Client: The target is TusB, a sulfurtransferase complex subunit from Pasteurellaceae. Its site is a mostly helical surface with adjoining loops, faced by a 93-residue minibinder.

Target sequence: MLYTFAEASYPEGVLLTYLQQTTSQDAIVLWQDGVYLCVKYPEVFSSLNTSCYALDIDVGARNLYQFVSSIENVKTISLTELVELTEQYFPQLAL

Starting binder: NNSNLYMSKAEENIVEQFKAQVKNIADGEEVDEEELKQALDGVMSVIKNNDFSLKALKAILKDAKKLDKILGGKSKHVKKFIKKLEKLIKEAQ

The two are predicted to dock like this:
Amino acid sequence: MLYTFAEASYPEGVLLTYLQQTTSQDAIVLWQDGVYLCVKYPEVFSSLNTSCYALDIDVGARNLYQFVSSIENVKTISLTELVELTEQYFPQLAL
Amino acid sequence: NNSNLYMSKAEENIVEQFKAQVKNIADGEEVDEEELKQALDGVMSVIKNNDFSLKALKAILKDAKKLDKILGGKSKHVKKFIKKLEKLIKEAQ
Repeated sequence: MLYTFAEASYPEGVLLTYLQQTTSQDAIVLWQDGVYLCVKYPEVFSSLNTSCYALDIDVGARNLYQFVSSIENVKTISLTELVELTEQYFPQLAL
Repeated sequence: NNSNLYMSKAEENIVEQFKAQVKNIADGEEVDEEELKQALDGVMSVIKNNDFSLKALKAILKDAKKLDKILGGKSKHVKKFIKKLEKLIKEAQ
């Protein structure tokens, strides 16, 4: 499954609930304001067994590249790479 | 209830990361002015999109003033960043 997160925050416990449902067969994409999530909670994302990706244009637009690049298990990706992920992982859960 | 703890942890993570970047510069890491501007704009972006405590703002200000001293007071980006922090701290009191 592809989990896409577009918001900087979620209701109490909702973020952790979704992240804990993911497995090594899933992928996580952070885009739009969702790129703030890994900057705010780097240890949560670095400890997942699930591949985590942040869209480079959204990271750049928010001046977060230096923060995101320091987080283990989070890779910045291009829009082309995001399209490739949508072909590899299905269905998509948009959050 | 982990969501309240993670909000407090988010502040700690930003404060610690900023302090570490300032220490790296103090230890002789080269400073590119455009990268410095983008890093400071990133810190301000996180501060403005989250409700940072007065304690966290003061901790960041302390390290920003240290950075200004390390750079010999010559970075307009650091001076602007300090001014924005001082305004936010005044508004939070």

How do they meet?

Consultant: Binder helix 1 lies against target K40, Y41 and F67, while helix 2 meets target Y36, K40, N63, Q66 and F67. The structures are computed, and every effect reflects a model's assessment of the interface, not a measurement.

Client: What does the binder replacement N50D do in the first trial?

Consultant: N50, on helix 2, rests against target K40 and hydrogen-bonds to it. The replacement brings a large predicted gain. Aspartate keeps the packing and forms a salt bridge with K40, so the likely benefit is a complementary charge in nearly the same shape. This becomes the baseline, the best design so far, on which new replacements are made.

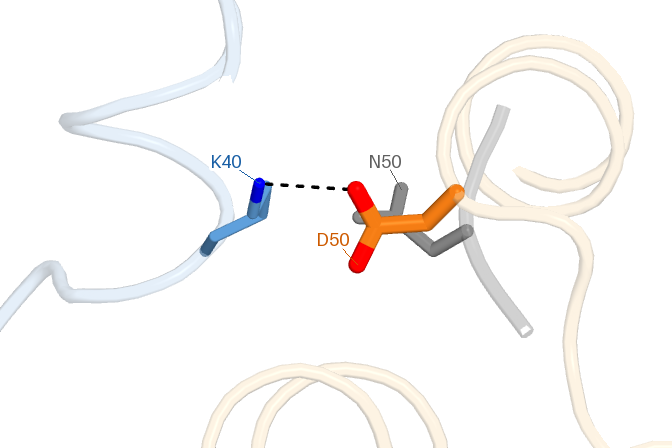
N50D beside target K40, with the old side chain gray, the new one orange and target residues blue. The close-ups each come from a single predicted structure, whose polar contacts are dashed; the text follows the consensus of the predictions, so the two can differ.

Client: What about E35D with Q38E, both on helix 2?

Consultant: E35 hydrogen-bonds to target Q66 through its backbone, and Q38 grazes target N63 and Q66. Predicted affinity is essentially unchanged, so the baseline stays. E38 settles against N63, and D35 keeps the backbone bond, which presumably depends little on the side chain.

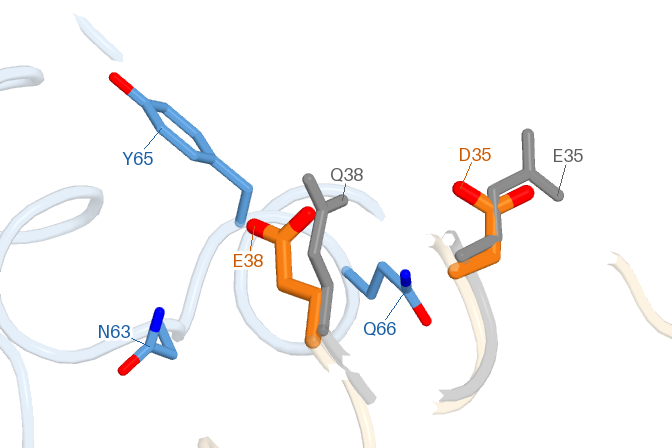
E35D and Q38E with target N63, Y65 and Q66.

Client: How does V43Y fare?

Consultant: V43, on helix 2, sits against target F67. Predicted binding is much weaker. The tyrosine meets target Y36 instead, and the binder adopts a different pose, suggesting that the larger ring does not fit these surroundings.

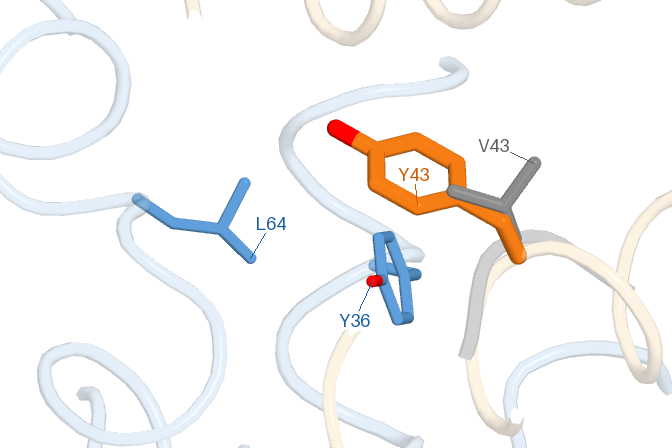
V43Y with target Y36 and L64, the old binder laid onto the new pose.

Client: And N13I, on helix 1?

Consultant: N13 hydrogen-bonds to target E43 and the backbone of target K40, and touches target P42. The variant underperforms badly in silico. Isoleucine retains only the P42 contact, and binder A10 leaves target Y41. A hydrocarbon side chain cannot supply the amide's hydrogen bonds, which probably contributes to the loss.

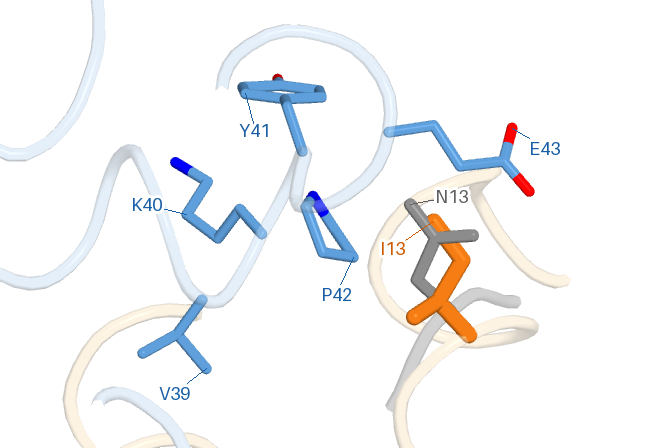
N13I with target V39, K40, Y41, P42 and E43.

Client: What happens with Q17F?

Consultant: Q17, a turn further along helix 1, leans on target F67. Predicted affinity decreases sharply. Phenylalanine touches both V39 and F67 on the target, which looks like a reasonable hydrophobic match, so the contacts do not explain this result.

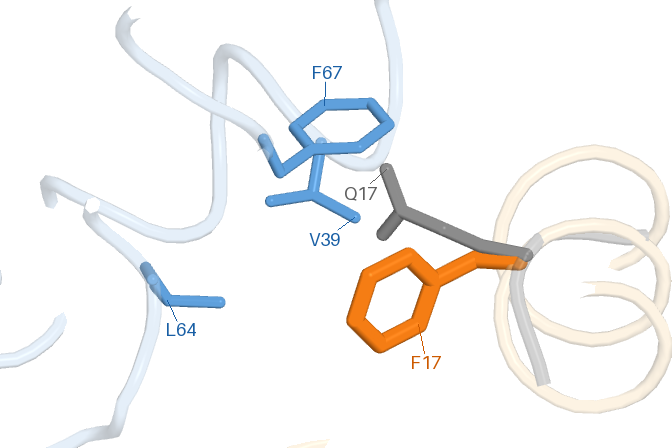
Q17F with target V39, L64 and F67, the old binder overlaid on the new pose.

Client: What follows from N49R?

Consultant: N49, on helix 2, lies against target Y36. This replacement is predicted to destabilize the complex. Arginine forms a salt bridge with target E7, but the binder shifts, gaining contacts through I14 and Q17 while losing packing at N13, D41 and V43. The new charge pair apparently does not repay that rearrangement.

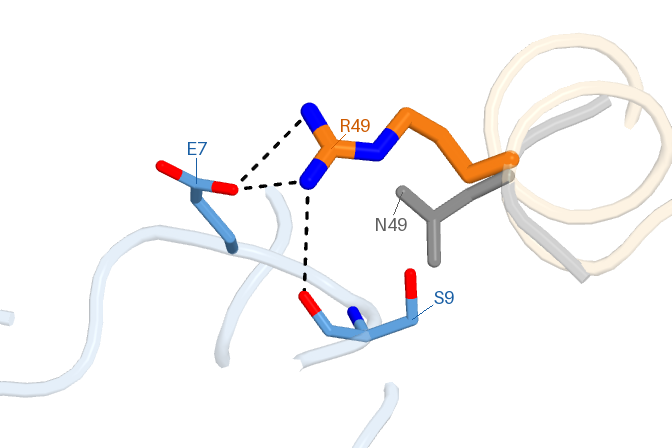
N49R with target E7 and S9, the old binder laid onto the new pose.

Client: Suppose Q17F comes together with G42N?

Consultant: Q17 contacts target F67, while G42, on helix 2, only brushes target R62, N63, L64 and F67. The pair gives a large predicted loss. In a shifted pose, F17 meets target Y36, V39, L64 and F67, and N42 meets Y36, but binder D41, V43 and S45 lose contacts. Q17F is already costly alone, so the share due to G42N is unclear.

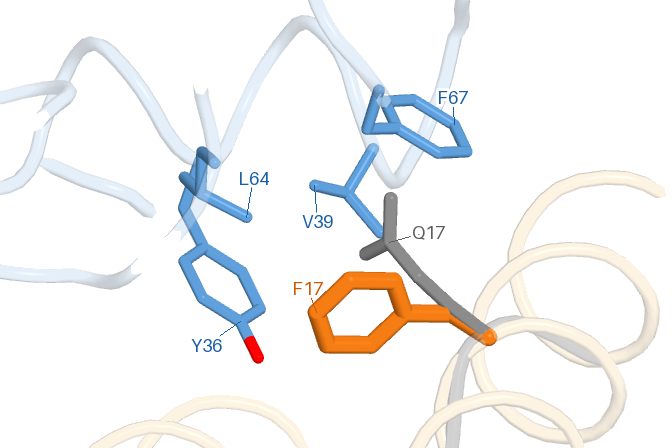
Q17F with target Y36, V39, L64 and F67, the old binder overlaid on the new pose.

Client: How about D41T with N49M?

Consultant: On helix 2, D41 touches target N63 and N49 touches target Y36. Predicted binding stays about level, and neither replacement is kept. T41 still meets N63, M49 reaches target A8 as well as Y36, and binder S45 adds packing against Y36. Extra contacts need not mean a better prediction.

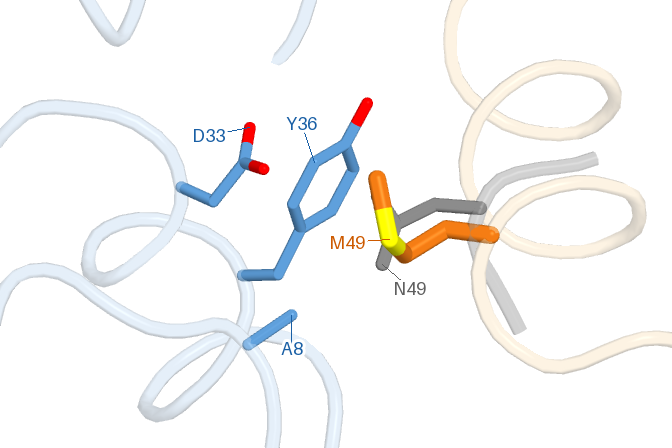
N49M with target A8, D33 and Y36.

Client: And N49V by itself?

Consultant: The starting point is again N49 against target Y36. Predicted affinity increases, and V49 joins D50 in the baseline. Valine keeps the Y36 contact, while binder S45 trades its hydrogen bond to that residue for packing. A compact nonpolar side chain plausibly suits the aromatic ring better than an amide does.

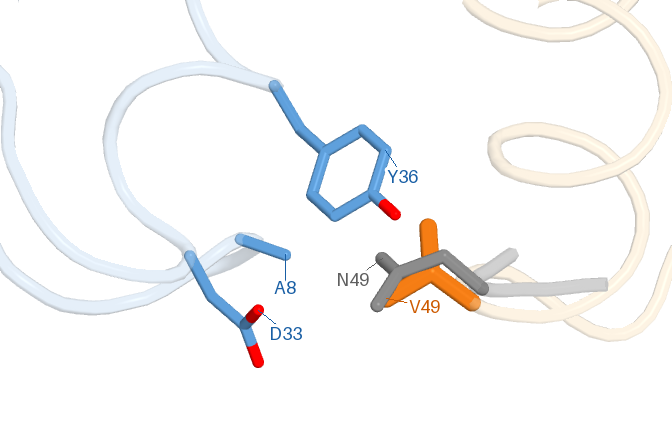
N49V with target A8, D33 and Y36.

Client: What does V43Y do on this baseline?

Consultant: V43 still rests on target F67. The result is a large predicted loss. Y43 makes a backbone hydrogen bond with target Y36, and the binder shifts, bringing I14 onto the target but losing contacts with target E43, N63 and Q66. Once more, the ring seems hard to accommodate without other changes.

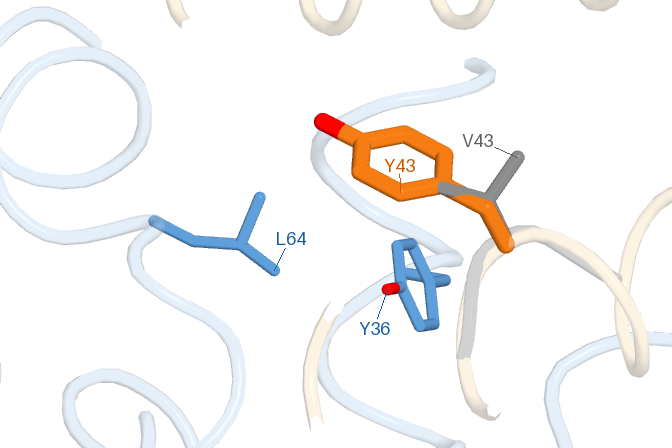
V43Y with target Y36 and L64, the old binder laid onto the new pose.

Client: What is the effect of G42K?

Consultant: G42 lies just within reach of target R62, N63, L64 and F67. Lysine is predicted to destabilize the complex severely. No reliable binding arrangement emerges, so its contacts are unknown. Glycine may allow a close approach that a long side chain blocks, and a positive charge near R62 could add repulsion.

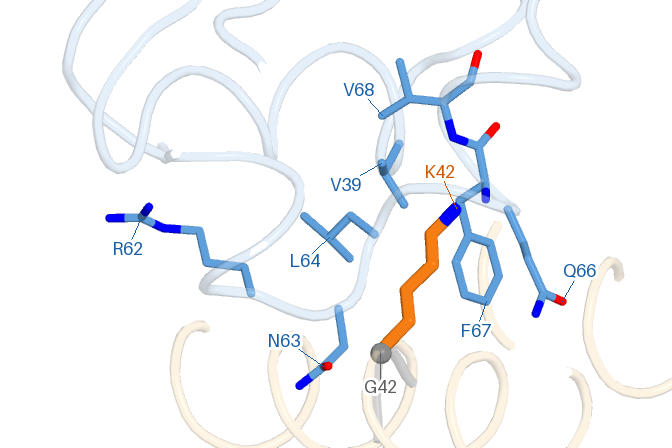
G42K laid onto the earlier pose, with target V39, R62, N63, L64, Q66, F67 and V68.

Client: Back on helix 1, what about N13G?

Consultant: N13 has its hydrogen bonds to the target's K40 backbone and E43, plus its contact with P42. Predicted binding is weaker. Glycine makes no consistent contact with the target. Together with N13I, this suggests that the polar amide matters here.

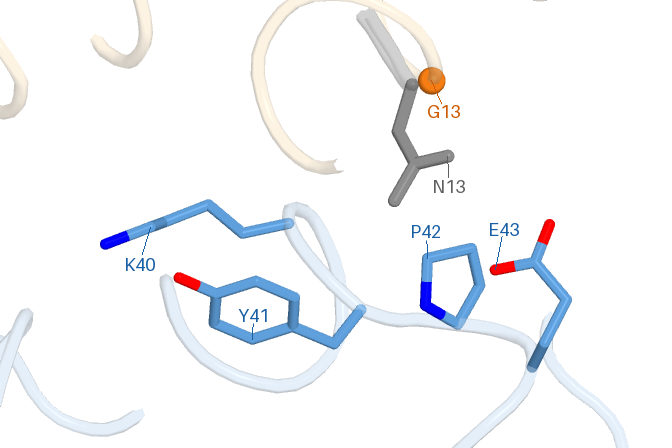
N13G with target K40, Y41, P42 and E43.

Client: How do K9F and A10W do together?

Consultant: Both helix 1 residues touch target Y41, and A10 also touches target K40. The pair underperforms by a wide margin in silico. F9 finds no stable partner and W10 keeps only K40. Binder S45 returns to hydrogen bonding with target Y36, but N13 loses its bond to the K40 backbone and D50 its packing on K40. Crowding is plausible, though neither replacement can be blamed alone.

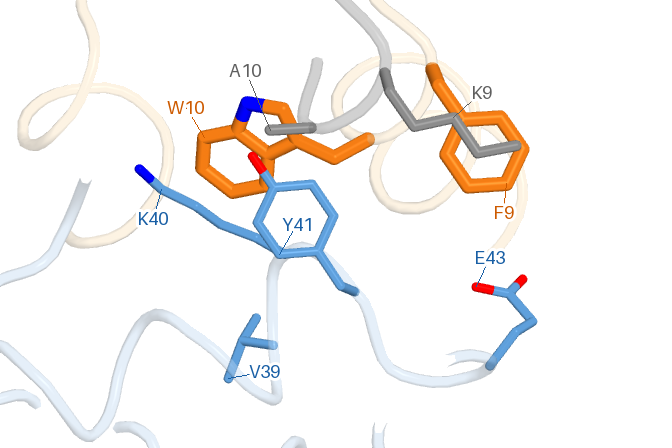
K9F and A10W with target V39, K40, Y41 and E43.

Client: What about Q17K combined with V43Y?

Consultant: In this baseline, Q17 only skims target V39, P42 and F67, while V43 contacts F67. The combination outperforms the baseline in silico, and both replacements carry forward. K17 and Y43 both lie against F67, and binder D50 gains a hydrogen bond to target S9. Since V43Y alone is strongly unfavorable on the same background, lysine may help the ring settle there. What Q17K does alone is unknown.

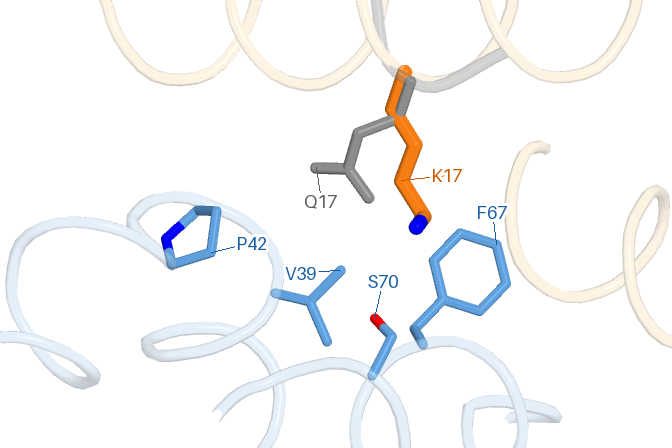
Q17K with target V39, P42, F67 and S70.

Client: And Y43R with D50G?

Consultant: Y43 sits against target F67, while D50 salt-bridges to target K40 and hydrogen-bonds to target S9. Predicted affinity decreases steeply, and the binder cannot be placed with confidence. Removing an aromatic contact and a charge pair together probably undermines both patches, but their separate costs are unresolved.

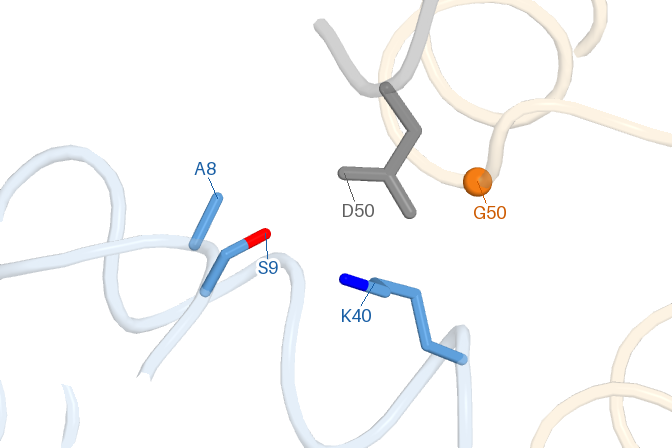
D50G with target A8, S9 and K40.

Client: What does the charge reversal E35R do?

Consultant: E35 holds target Q66 through a backbone hydrogen bond. There is no appreciable predicted change, so E35 stays. Arginine keeps that bond and adds packing and another hydrogen bond with Q66. As with aspartate earlier, side-chain identity seems to matter little here.

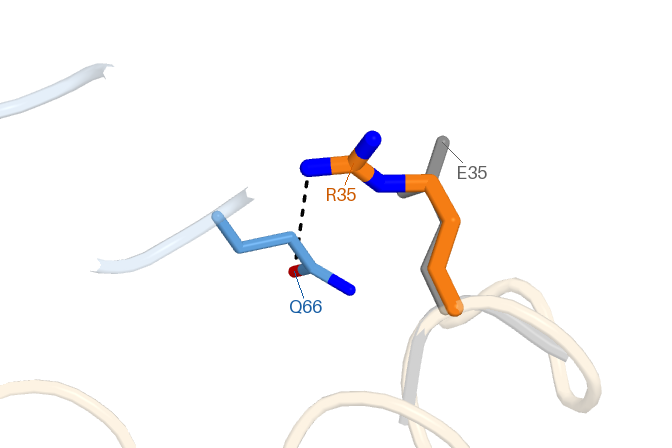
E35R with target Q66.

Client: How does D41L compare?

Consultant: D41 rests against target N63. The variant roughly matches the baseline in silico and is not kept. Leucine preserves the contact, and binder Q38 gains a hydrogen bond to N63. This position appears to accept quite different chemistries.

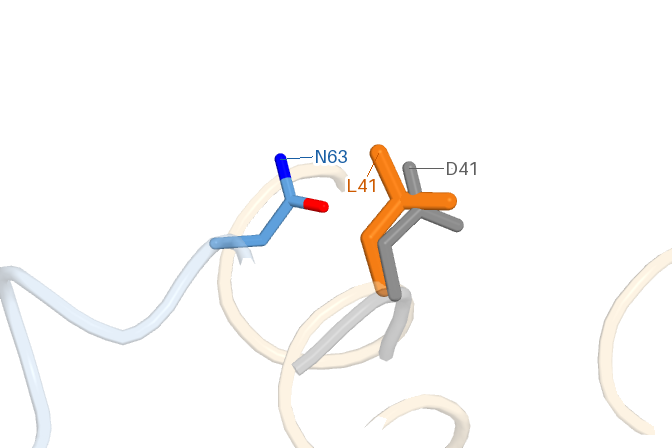
D41L with target N63.

Client: Which design ranks best overall?

Consultant: The one carrying Q17K, V43Y, N49V and N50D. Its predicted binding is much stronger than the starting binder's, and its interface is modelled with confidence.

Final binder: NNSNLYMSKAEENIVEKFKAQVKNIADGEEVDEEELKQALDGYMSVIKVDDFSLKALKAILKDAKKLDKILGGKSKHVKKFIKKLEKLIKEAQ

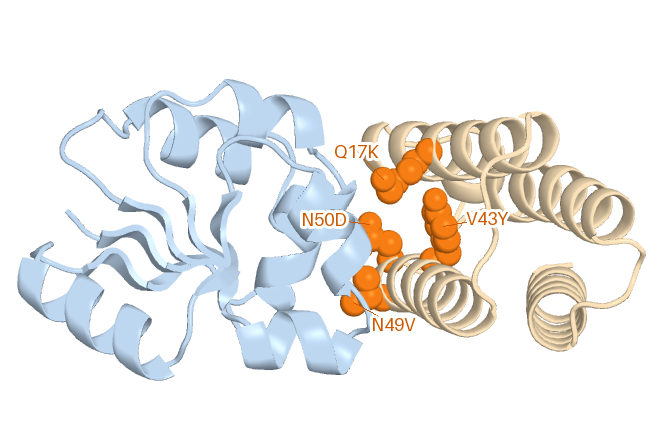
The final complex, with the target pale blue, the binder pale orange and side chains that differ from the start as orange spheres.

Client: So what does this target want from a binder?

Consultant: Around target K40, the predictions favor polar partners: aspartate at binder position 50 for the salt bridge, and asparagine at 13 for a hydrogen bond to the target backbone. Nearby, binder K9 and A10 cover target Y41. At target Y36, they favor a compact nonpolar valine at 49, alongside binder S45 and V46. At target F67, they favor K17 and Y43 together, with valine preferred at 43 when 17 is glutamine. Binder positions 35 and 41 tolerate the replacements tried, without benefit.

They argue for keeping glycine at 42 and the amide at 13, and for avoiding phenylalanine at 17, arginine at 49, paired aromatics at 9 and 10, and Y43R with D50G. Throughout, added contacts that come with a displaced binder accompany weaker predicted binding.